Tuning a nanobody against an ArsR family regulator

The target, an ArsR family transcriptional regulator from Pseudomonadota: MNSFSEHVTADRRLVVLRLLEQAPDYRGNAFLLQRALDGFGHAVGMDRLGTDLAWLAEQDLVKVEQVGGVSIAALTQRGLDVANGRATVPGVARPAPGI

The starting nanobody: QVQLVESGGGLVQAGGSLRLSCAASGLTSRIFIMAWFRRAPGKEREFVAAITRIWGRAYYADSVKGRFTISRDHAKNTVSLQMNSLRPEDTAVYYCAALDGSIVYTDDYIKEELYWGQGTRVTVSA

Folding the sequences together gives this model.
């Protein structure tokens, strides 16, 4: 049973995966992701984004490394499949047709 | 500054259909999520459906999935809720809501950051 809050969180996580799909080498730092999320209406603090990245890593959808105190997220093959709708993970929204 | 006006409510018999509309005005370029909630008599307001502005993804409460369809007309800043196969338990005041994308939100309190319309009454008779 998904509440409004759960749907918004699932949408935000999908946006992160889609941003990484479109990024060079399927990688992006957390500051760039935060700014990009803002443009999609997901104005969240760095703590929330860090929690989302940790959750996505736990699902093997991304790999997260720390470089000079900055989180770098990289998309896995499973993350790419979820971003494109070829796989489904509870807690991540499914992509809409035509994106 | 954002104002939301619902329309399209009314009396309909069970199994029937109704289309609700919500017109947004004000600083609408900041709205990134629009949603419908409803309040049945004696109950709390509950989530019905939401649609994101960018990419247009739609989300539904389990109780309405497959029967209700949310859609938006980006050019007119309107969102619609097509309600099919209506049941008496769908009887409620339906509220349009909008999330301002410039407001930093927390998952636990996101509903408190919504702009709300005045509501439109839907009555589904047996």
């Amino acid at each position: 049973m998904n509440s409004f809050s759960e749907h918004v969180t699932a949408d935000r996580r999908l946006v992160v995966l889609r941003l990484l799909e479109q990024a060079p080498d399927y990688r992006g730092n957390a500051f760039l992701l935060q700014r990009a999320l803002d443009g999609f209406g997901h104005a969240v603090g760095m703590d929330r984004l860090g929690t989302d990245l940790a959750w996505l890593a736990e699902q093997d959808l991304v790999k997260v490394e720390q470089v000079g105190g900055v989180s770098i997220a990289a998309l896995t093959q499973r993350g790419l499949d979820v971003a494109n709708g070829r796989a489904t993970v509870p807690g991540v929204a499914r992509p809409a047709p035509g994106i | 500054q954002v104002q939301l006006v619902e329309s399209g409510g009314g009396l309909v018999q069970a199994g029937g259909s109704l289309r609700l509309s919500c017109a947004a005005s004000g600083l609408t370029s900041r709205i990134f999520i629009m949603a419908w909630f409803r309040r049945a008599p004696g109950k709390e307001r509950e989530f019905v459906a939401a649609i994101t502005r960018i990419w247009g993804r739609a989300y539904y409460a389990d109780s309405v999935k497959g029967r209700f369809t949310i859609s938006r007309d980006h050019a007119k800043n309107t969102v619609s809720l097509q309600m099919n196969s209506l049941r008496p338990e769908d009887t409620a005041v339906y509220y349009c809501a909008a999330l301002d994308g410039s407001i930093v939100y927390t998952d636990d309190y996101i509903k408190e950051e919504l702009y709300w319309g005045q509501g439109t009454r839907v009555t589904v008779s047996a």

Residues are numbered sequentially along each chain, not by an antibody scheme. All structures and outcomes here are computed predictions, untested by experiment.

The site centres on the target's N-terminal helix, where Phe4 sits among the binder's Ile33, Ala35, Phe37, Phe47, Ala50, Ile110 and Leu114. The binder's CDR2 loop covers the target's His7, Asp11, Arg18 and Phe40. CDR3 lies along a target loop, His42 to Val44, and reaches two positively charged target residues, Arg12 and Arg48. Every swap is in the binder, and each mutant is made from, and compared with, the best design so far.

What happens with Ile54Leu and Trp55Leu, neighbouring swaps in CDR2?

Prediction: The pair is expected to reduce affinity. Both original residues touch the target's Phe40, and the tryptophan also reaches its Val15, Arg18 and Ile99. The mutant has no reliable modelled position on the target, so the effects of the two leucines are unclear.

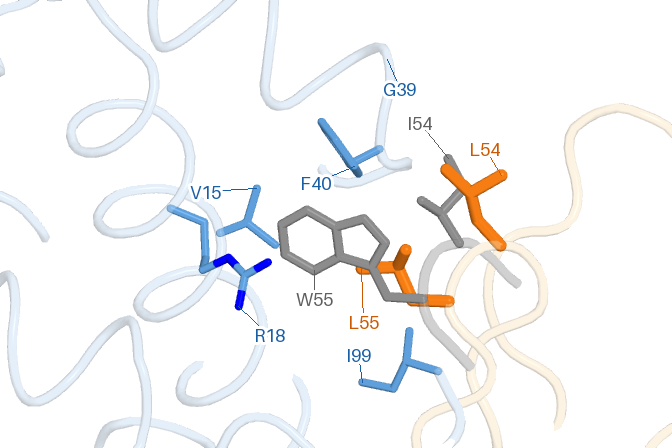
Ile54Leu and Trp55Leu, with old side chains in gray, new ones in orange, and target residues including Arg18 and Phe40 in blue. The close-ups each come from a single predicted structure, whose polar contacts are dashed; the text counts only contacts that most of the models share.

What about Arg53Ala in CDR2 together with Thr106Asp in CDR3?

Prediction: This mutant is a far better predicted binder and becomes the best design so far. Neither original residue holds a steady contact. Now Asp106 forms a salt bridge with the target's Arg48, while Ala53 only grazes its Phe40. Elsewhere, the binder's Ile31 and Thr52 gain contacts and Phe32 loses its own. Both swaps make the binder less positive, which plausibly suits an arginine-rich site, but their shares of the gain are unknown.

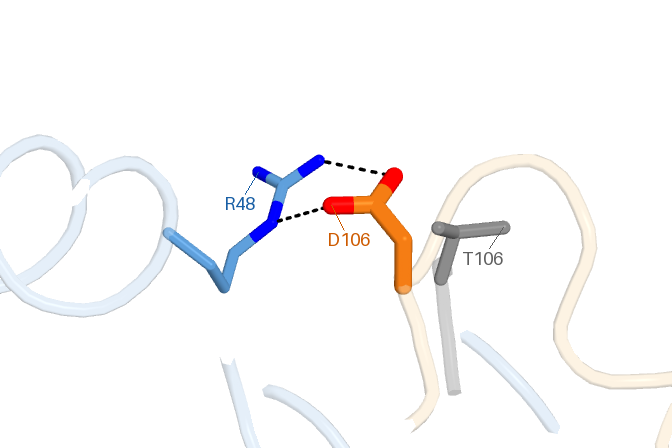
Thr106Asp beside the target's Arg48.

How does Val104Ile in CDR3 fare?

Prediction: Expected affinity is about the same, so valine stays. Isoleucine rests against the target's Ala43 and Val44 just as valine does, and its extra carbon finds no new partner.

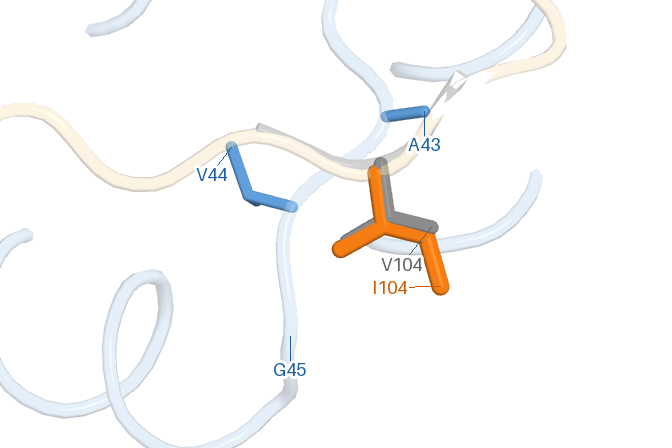
Val104Ile with the target's Ala43, Val44 and Gly45.

What does Tyr59Phe do in CDR2?

Prediction: It leaves predicted binding essentially unchanged, and tyrosine is kept. The ring still lies against the target's His7 and Asp11, but loses the hydrogen bond to Asp11 and the contact with Ala93. The hydroxyl therefore seems dispensable.

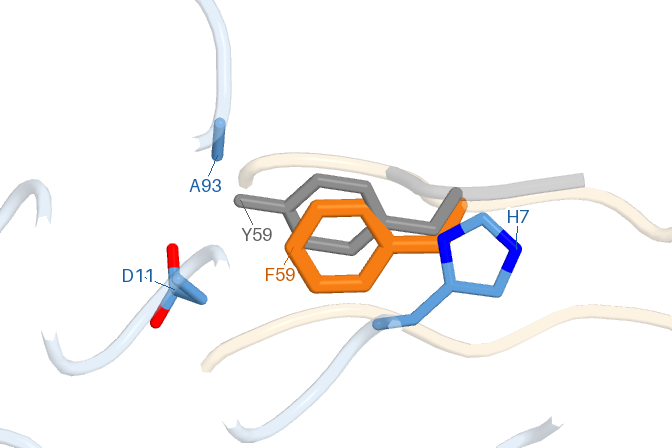
Tyr59Phe with the target's His7, Asp11 and Ala93.

What is the effect of Asp106Met in CDR3?

Prediction: The swap is predicted to diminish binding sharply. Uncharged methionine cannot replace the salt bridge to the target's Arg48. That suggests the charge matters, although the mutant's placement is too uncertain to read in detail.

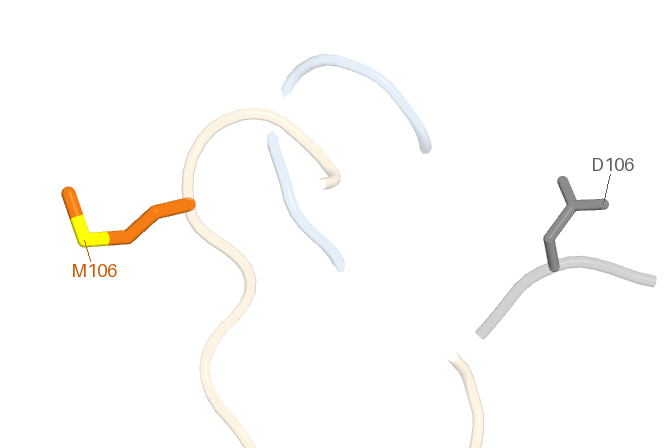
Asp106Met, with the old binder overlaid on the new pose and no target residue near enough to draw.

How do Trp55Phe and Tyr59Gln work together in CDR2?

Prediction: They make a poorer predicted binder. Phe55 keeps the tryptophan's contacts with the target's Arg18 and Phe40, loses Ile99, and adds Leu14, Val15 and a backbone hydrogen bond with Ala96. Gln59 hydrogen bonds to the target's His7 but gives up Asp11 and Ala93. Losing the ring at 59 may outweigh the new contacts, though either swap could be responsible.

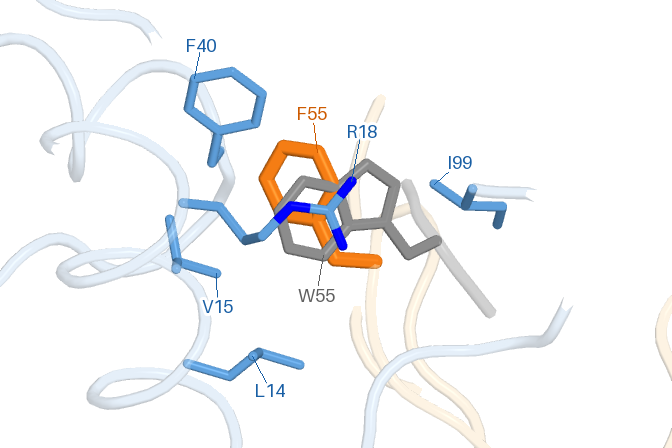
Trp55Phe near the target's Leu14, Val15, Arg18 and Phe40, with the old binder overlaid on the new pose.

What if CDR3 carries Val104Thr?

Prediction: Modelled binding holds level, and the swap is not kept. Threonine, similar in shape to valine but polar, keeps the contact with the target's Val44 and drops Ala43. That bit of packing apparently counts for little.

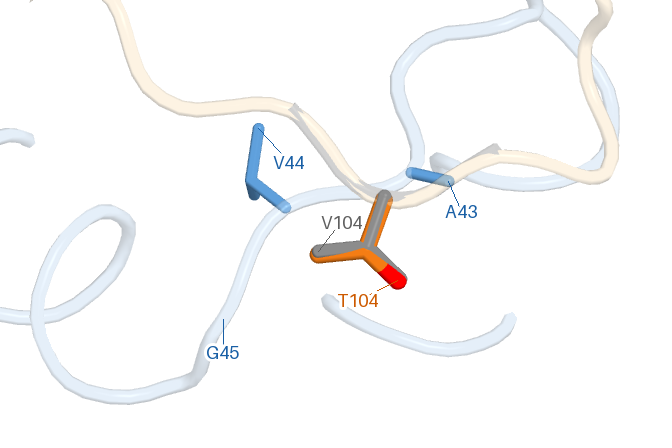
Val104Thr alongside the target's Ala43, Val44 and Gly45.

What comes of pairing Ile33Phe in CDR1 with Leu114Asp in CDR3?

Prediction: Together they are expected to reduce affinity greatly. Both original residues line the pocket around the target's Phe4, and no dependable complex emerges for the mutant. A larger ring could crowd the pocket, and a charge could be costly to bury there.

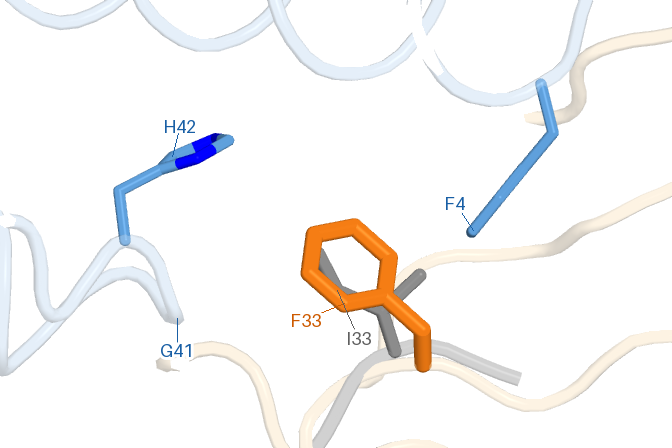
Ile33Phe with the target's Phe4, Gly41 and His42.

How does the design respond to Tyr105Glu in CDR3?

Prediction: It becomes a much poorer predicted binder. Tyrosine touches the target's Val8, His42, Ala43 and Val44, hydrogen bonds to Arg12 and His42, and pairs backbones with Ala43. Glutamate probably cannot fill the ring's space, however suitable its charge looks, though the mutant's pose is uncertain.

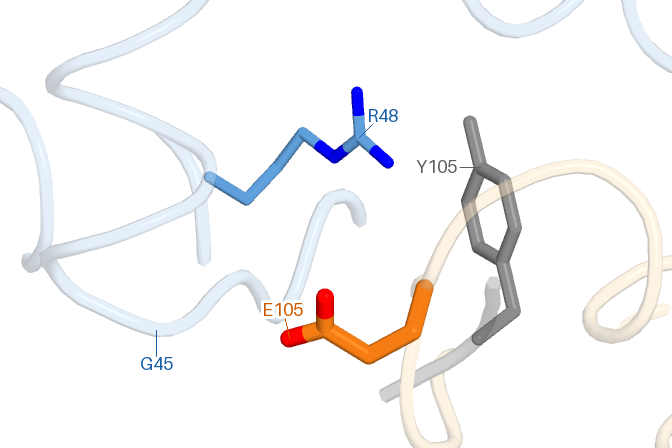
Tyr105Glu with the target's Gly45 and Arg48, the old binder superimposed on the new pose.

What about two histidines, Tyr59His in CDR2 and Ile110His in CDR3?

Prediction: These swaps are predicted to diminish binding heavily. The binder's Ile110 nestles against the target's Phe4, Ser5 and Val8, while Tyr59 covers His7 and Asp11 on the same helix. Polar histidine may suit either spot poorly, but the mutant cannot be placed well enough to tell.

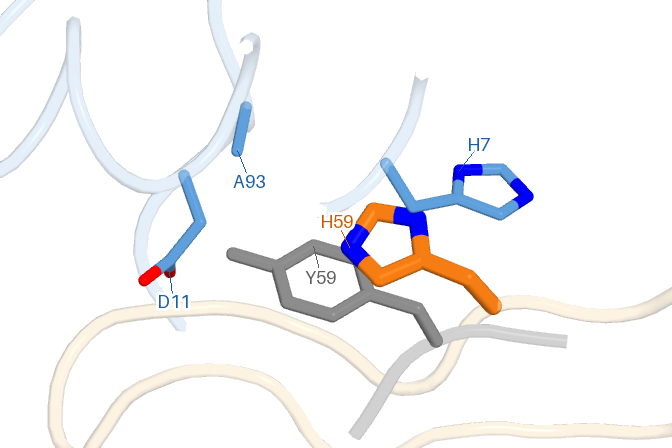
Tyr59His with the target's His7, Asp11 and Ala93.

What does Trp55Glu do in CDR2?

Prediction: It is expected to enhance affinity, and this mutant becomes the best design so far. Tryptophan lies against the target's Arg18, Phe40 and Ile99. Glutamate lets go of Ile99, still touches Phe40, and forms a salt bridge with Arg18. Matching the arginine's charge appears to be worth more than covering it with a large ring.

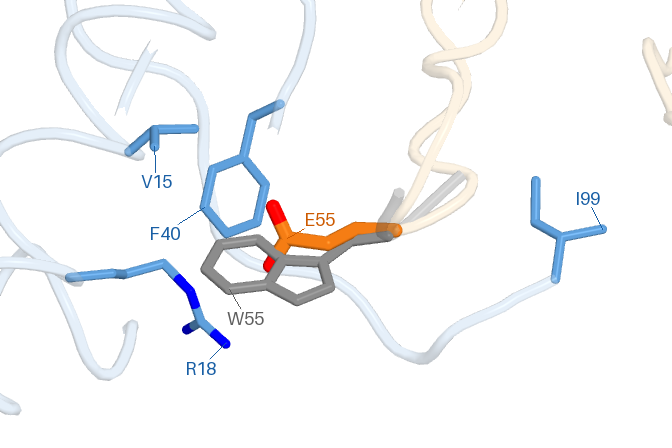
Trp55Glu among the target's Val15, Arg18, Phe40 and Ile99.

How does Ile54Val in CDR2 fare alongside Leu114Phe in CDR3?

Prediction: The result is a far poorer predicted binder, with no trustworthy pose. Ile54 normally meets the target's Phe40, and Leu114 its Phe4. Both replacements remain hydrophobic, so size or shape probably matters at one or both positions.

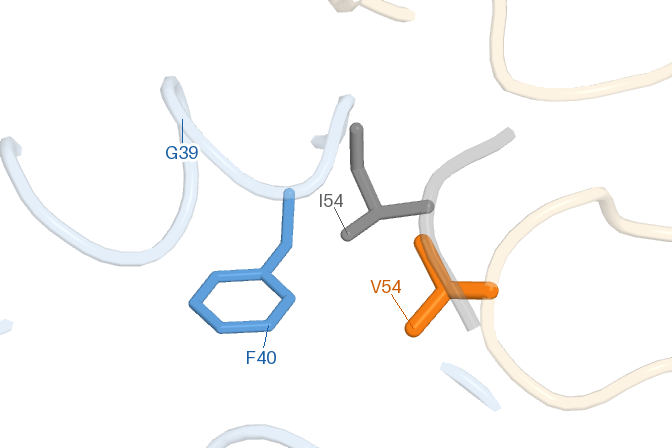
Ile54Val with the target's Gly39 and Phe40.

What happens with Ile51Tyr in CDR2 and Val104Trp in CDR3?

Prediction: The combination is expected to reduce affinity substantially. Tryptophan keeps valine's contact with the target's Ala43 but trades Val44 for Gly45. Binder position 51 has no steady target contact before or after. Added bulk might disturb the interface or the nanobody itself, and the contacts do not settle which.

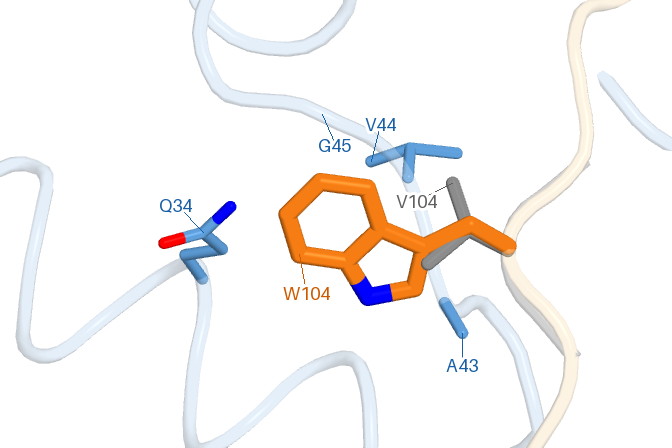
Val104Trp with the target's Gln34, Ala43, Val44 and Gly45.

What is the effect of Asp108Glu in CDR3?

Prediction: Computed binding hardly moves, so aspartate remains. In the best design so far, Asp108 forms a salt bridge with the target's Arg48, whereas the longer glutamate has no stable partner. The bridge may be expendable because the binder's Asp106 and Asp107 also engage that arginine.

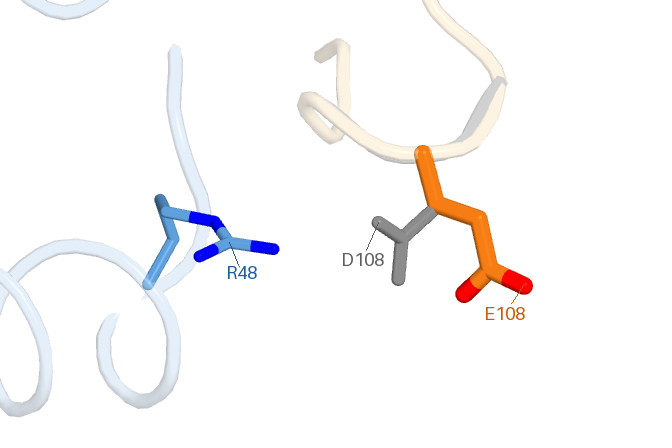
Asp108Glu and the target's Arg48.

How does Asp106Met fare now that the binder carries Glu55?

Prediction: It is again predicted to diminish binding, though less steeply. The salt bridge to the target's Arg48 disappears, and methionine makes no lasting contact in its place. Losses in both backgrounds support a role for the negative charge at 106.

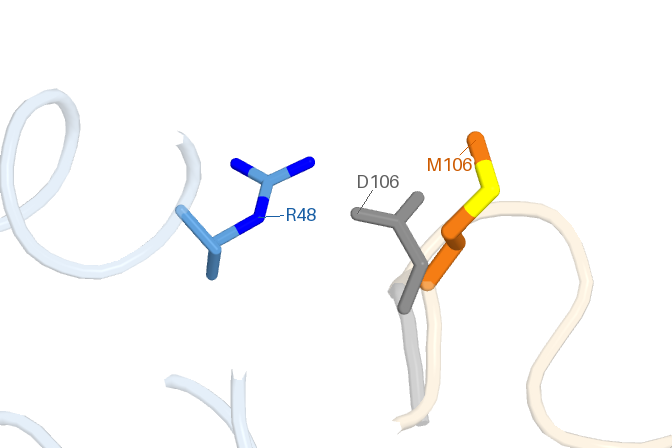
Asp106Met and the target's Arg48.

What if CDR3 carries Tyr105Asp?

Prediction: This swap is expected to reduce affinity severely. The tyrosine's packing and hydrogen bonds vanish, and aspartate merely brushes the target's Val44 and Arg48. The binder's Asp107 also loses its links to the target's Ser5 and Arg12, and binder Ile110 parts from Ser5. Since glutamate fares badly too, the ring likely helps seat this stretch of CDR3.

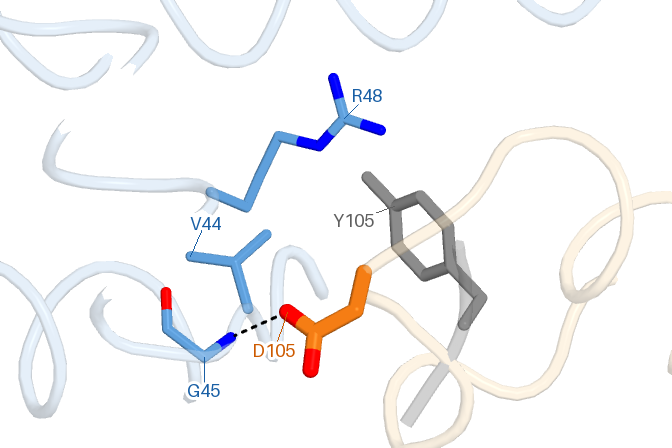
Tyr105Asp near the target's Val44, Gly45 and Arg48, with the old binder overlaid on the new pose.

What comes of Tyr59His in CDR2 with Asp107Arg in CDR3?

Prediction: The mutant is a much poorer predicted binder. Asp107 hydrogen bonds to the target's Ser5 and Thr9 and forms salt bridges with its Arg12 and Arg48, so an arginine here would face like charges. Repulsion is plausible, but the pose is unreliable, and removing Tyr59 from the target's helix may contribute.

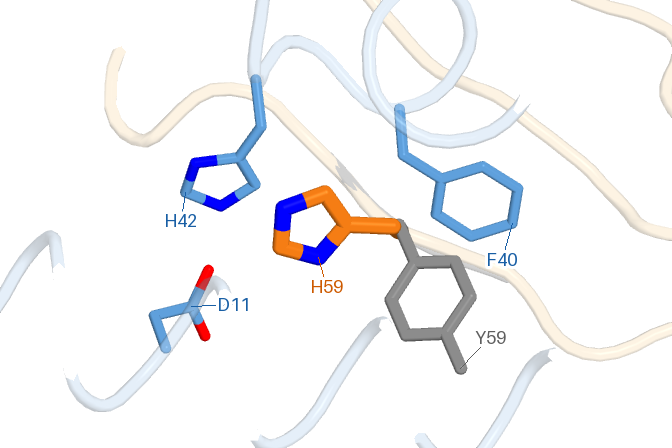
Tyr59His with the target's Asp11, Phe40 and His42, the old binder superimposed on the new pose.

What about Arg30Gly in CDR1 and Ala58Thr in CDR2?

Prediction: Expected affinity stays much the same, and neither swap is carried forward. Neither position holds a steady target contact before or after, which fits the outcome.

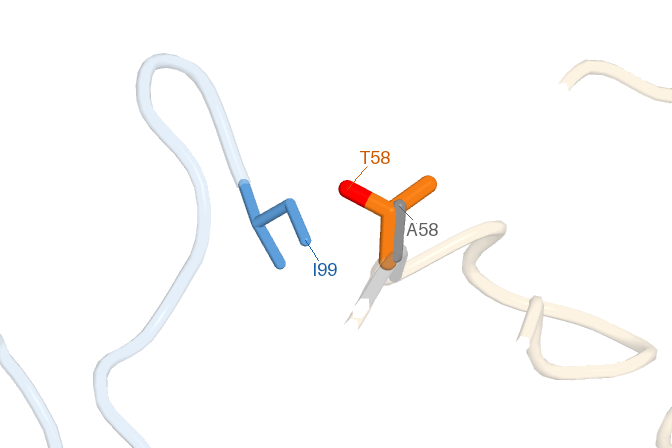
Ala58Thr with the target's Ile99.

What does Asp107Tyr do in CDR3?

Prediction: It is predicted to diminish binding. Tyrosine leans on the target's Arg48 but makes none of aspartate's salt bridges or hydrogen bonds. The binder's Tyr105 also loses its hydrogen bonds to the target's Arg12 and His42 and its contact with Val8. New contacts from the binder's Ile31, Ile33 and Gly101 apparently do not compensate.

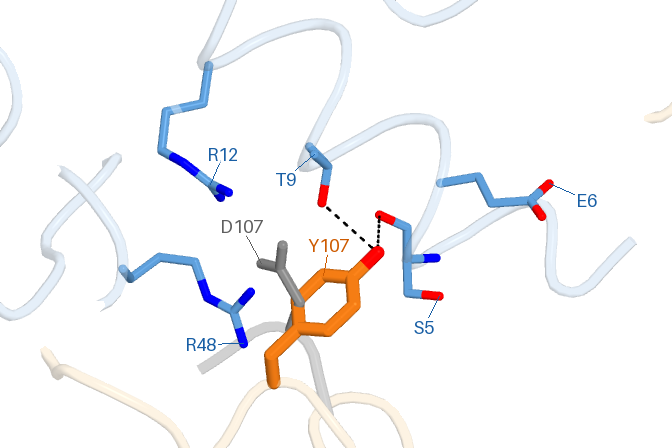
Asp107Tyr among the target's Ser5, Thr9, Arg12 and Arg48.

The best design overall carries Arg53Ala, Trp55Glu and Thr106Asp. It is a far better predicted binder than the start, with a confidently modelled interface.

Its sequence: QVQLVESGGGLVQAGGSLRLSCAASGLTSRIFIMAWFRRAPGKEREFVAAITAIEGRAYYADSVKGRFTISRDHAKNTVSLQMNSLRPEDTAVYYCAALDGSIVYDDDYIKEELYWGQGTRVTVSA

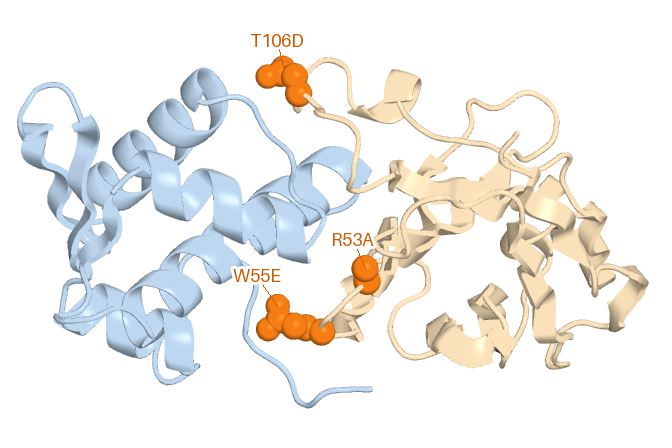
The final complex, with the target in pale blue, the binder in pale orange, and the side chains changed by Arg53Ala, Trp55Glu and Thr106Asp as orange spheres.

So what does this target want from a binder? The predictions favor acidic side chains placed to meet its arginines: Glu55 for the target's Arg18, Asp106 for its Arg48, and Asp107 for both Arg12 and Arg48. They also favor Tyr105 against the target's His42 loop, and either tyrosine or phenylalanine at binder position 59. The best design keeps Arg57 paired with the target's Asp11, Ile54 on its Phe40, and the hydrophobic pocket around its Phe4, including the binder's Ile33, Ile110 and Leu114.

There is some predicted freedom in the binder, with valine, isoleucine or threonine at 104 and either acid at 108. The predictions argue against putting an acid at 105 or giving up the negative charge at 106 or 107. On the less direct evidence of paired swaps, they also discourage bulky residues at 51 and 104, and polar or larger side chains in the pocket that holds the target's Phe4.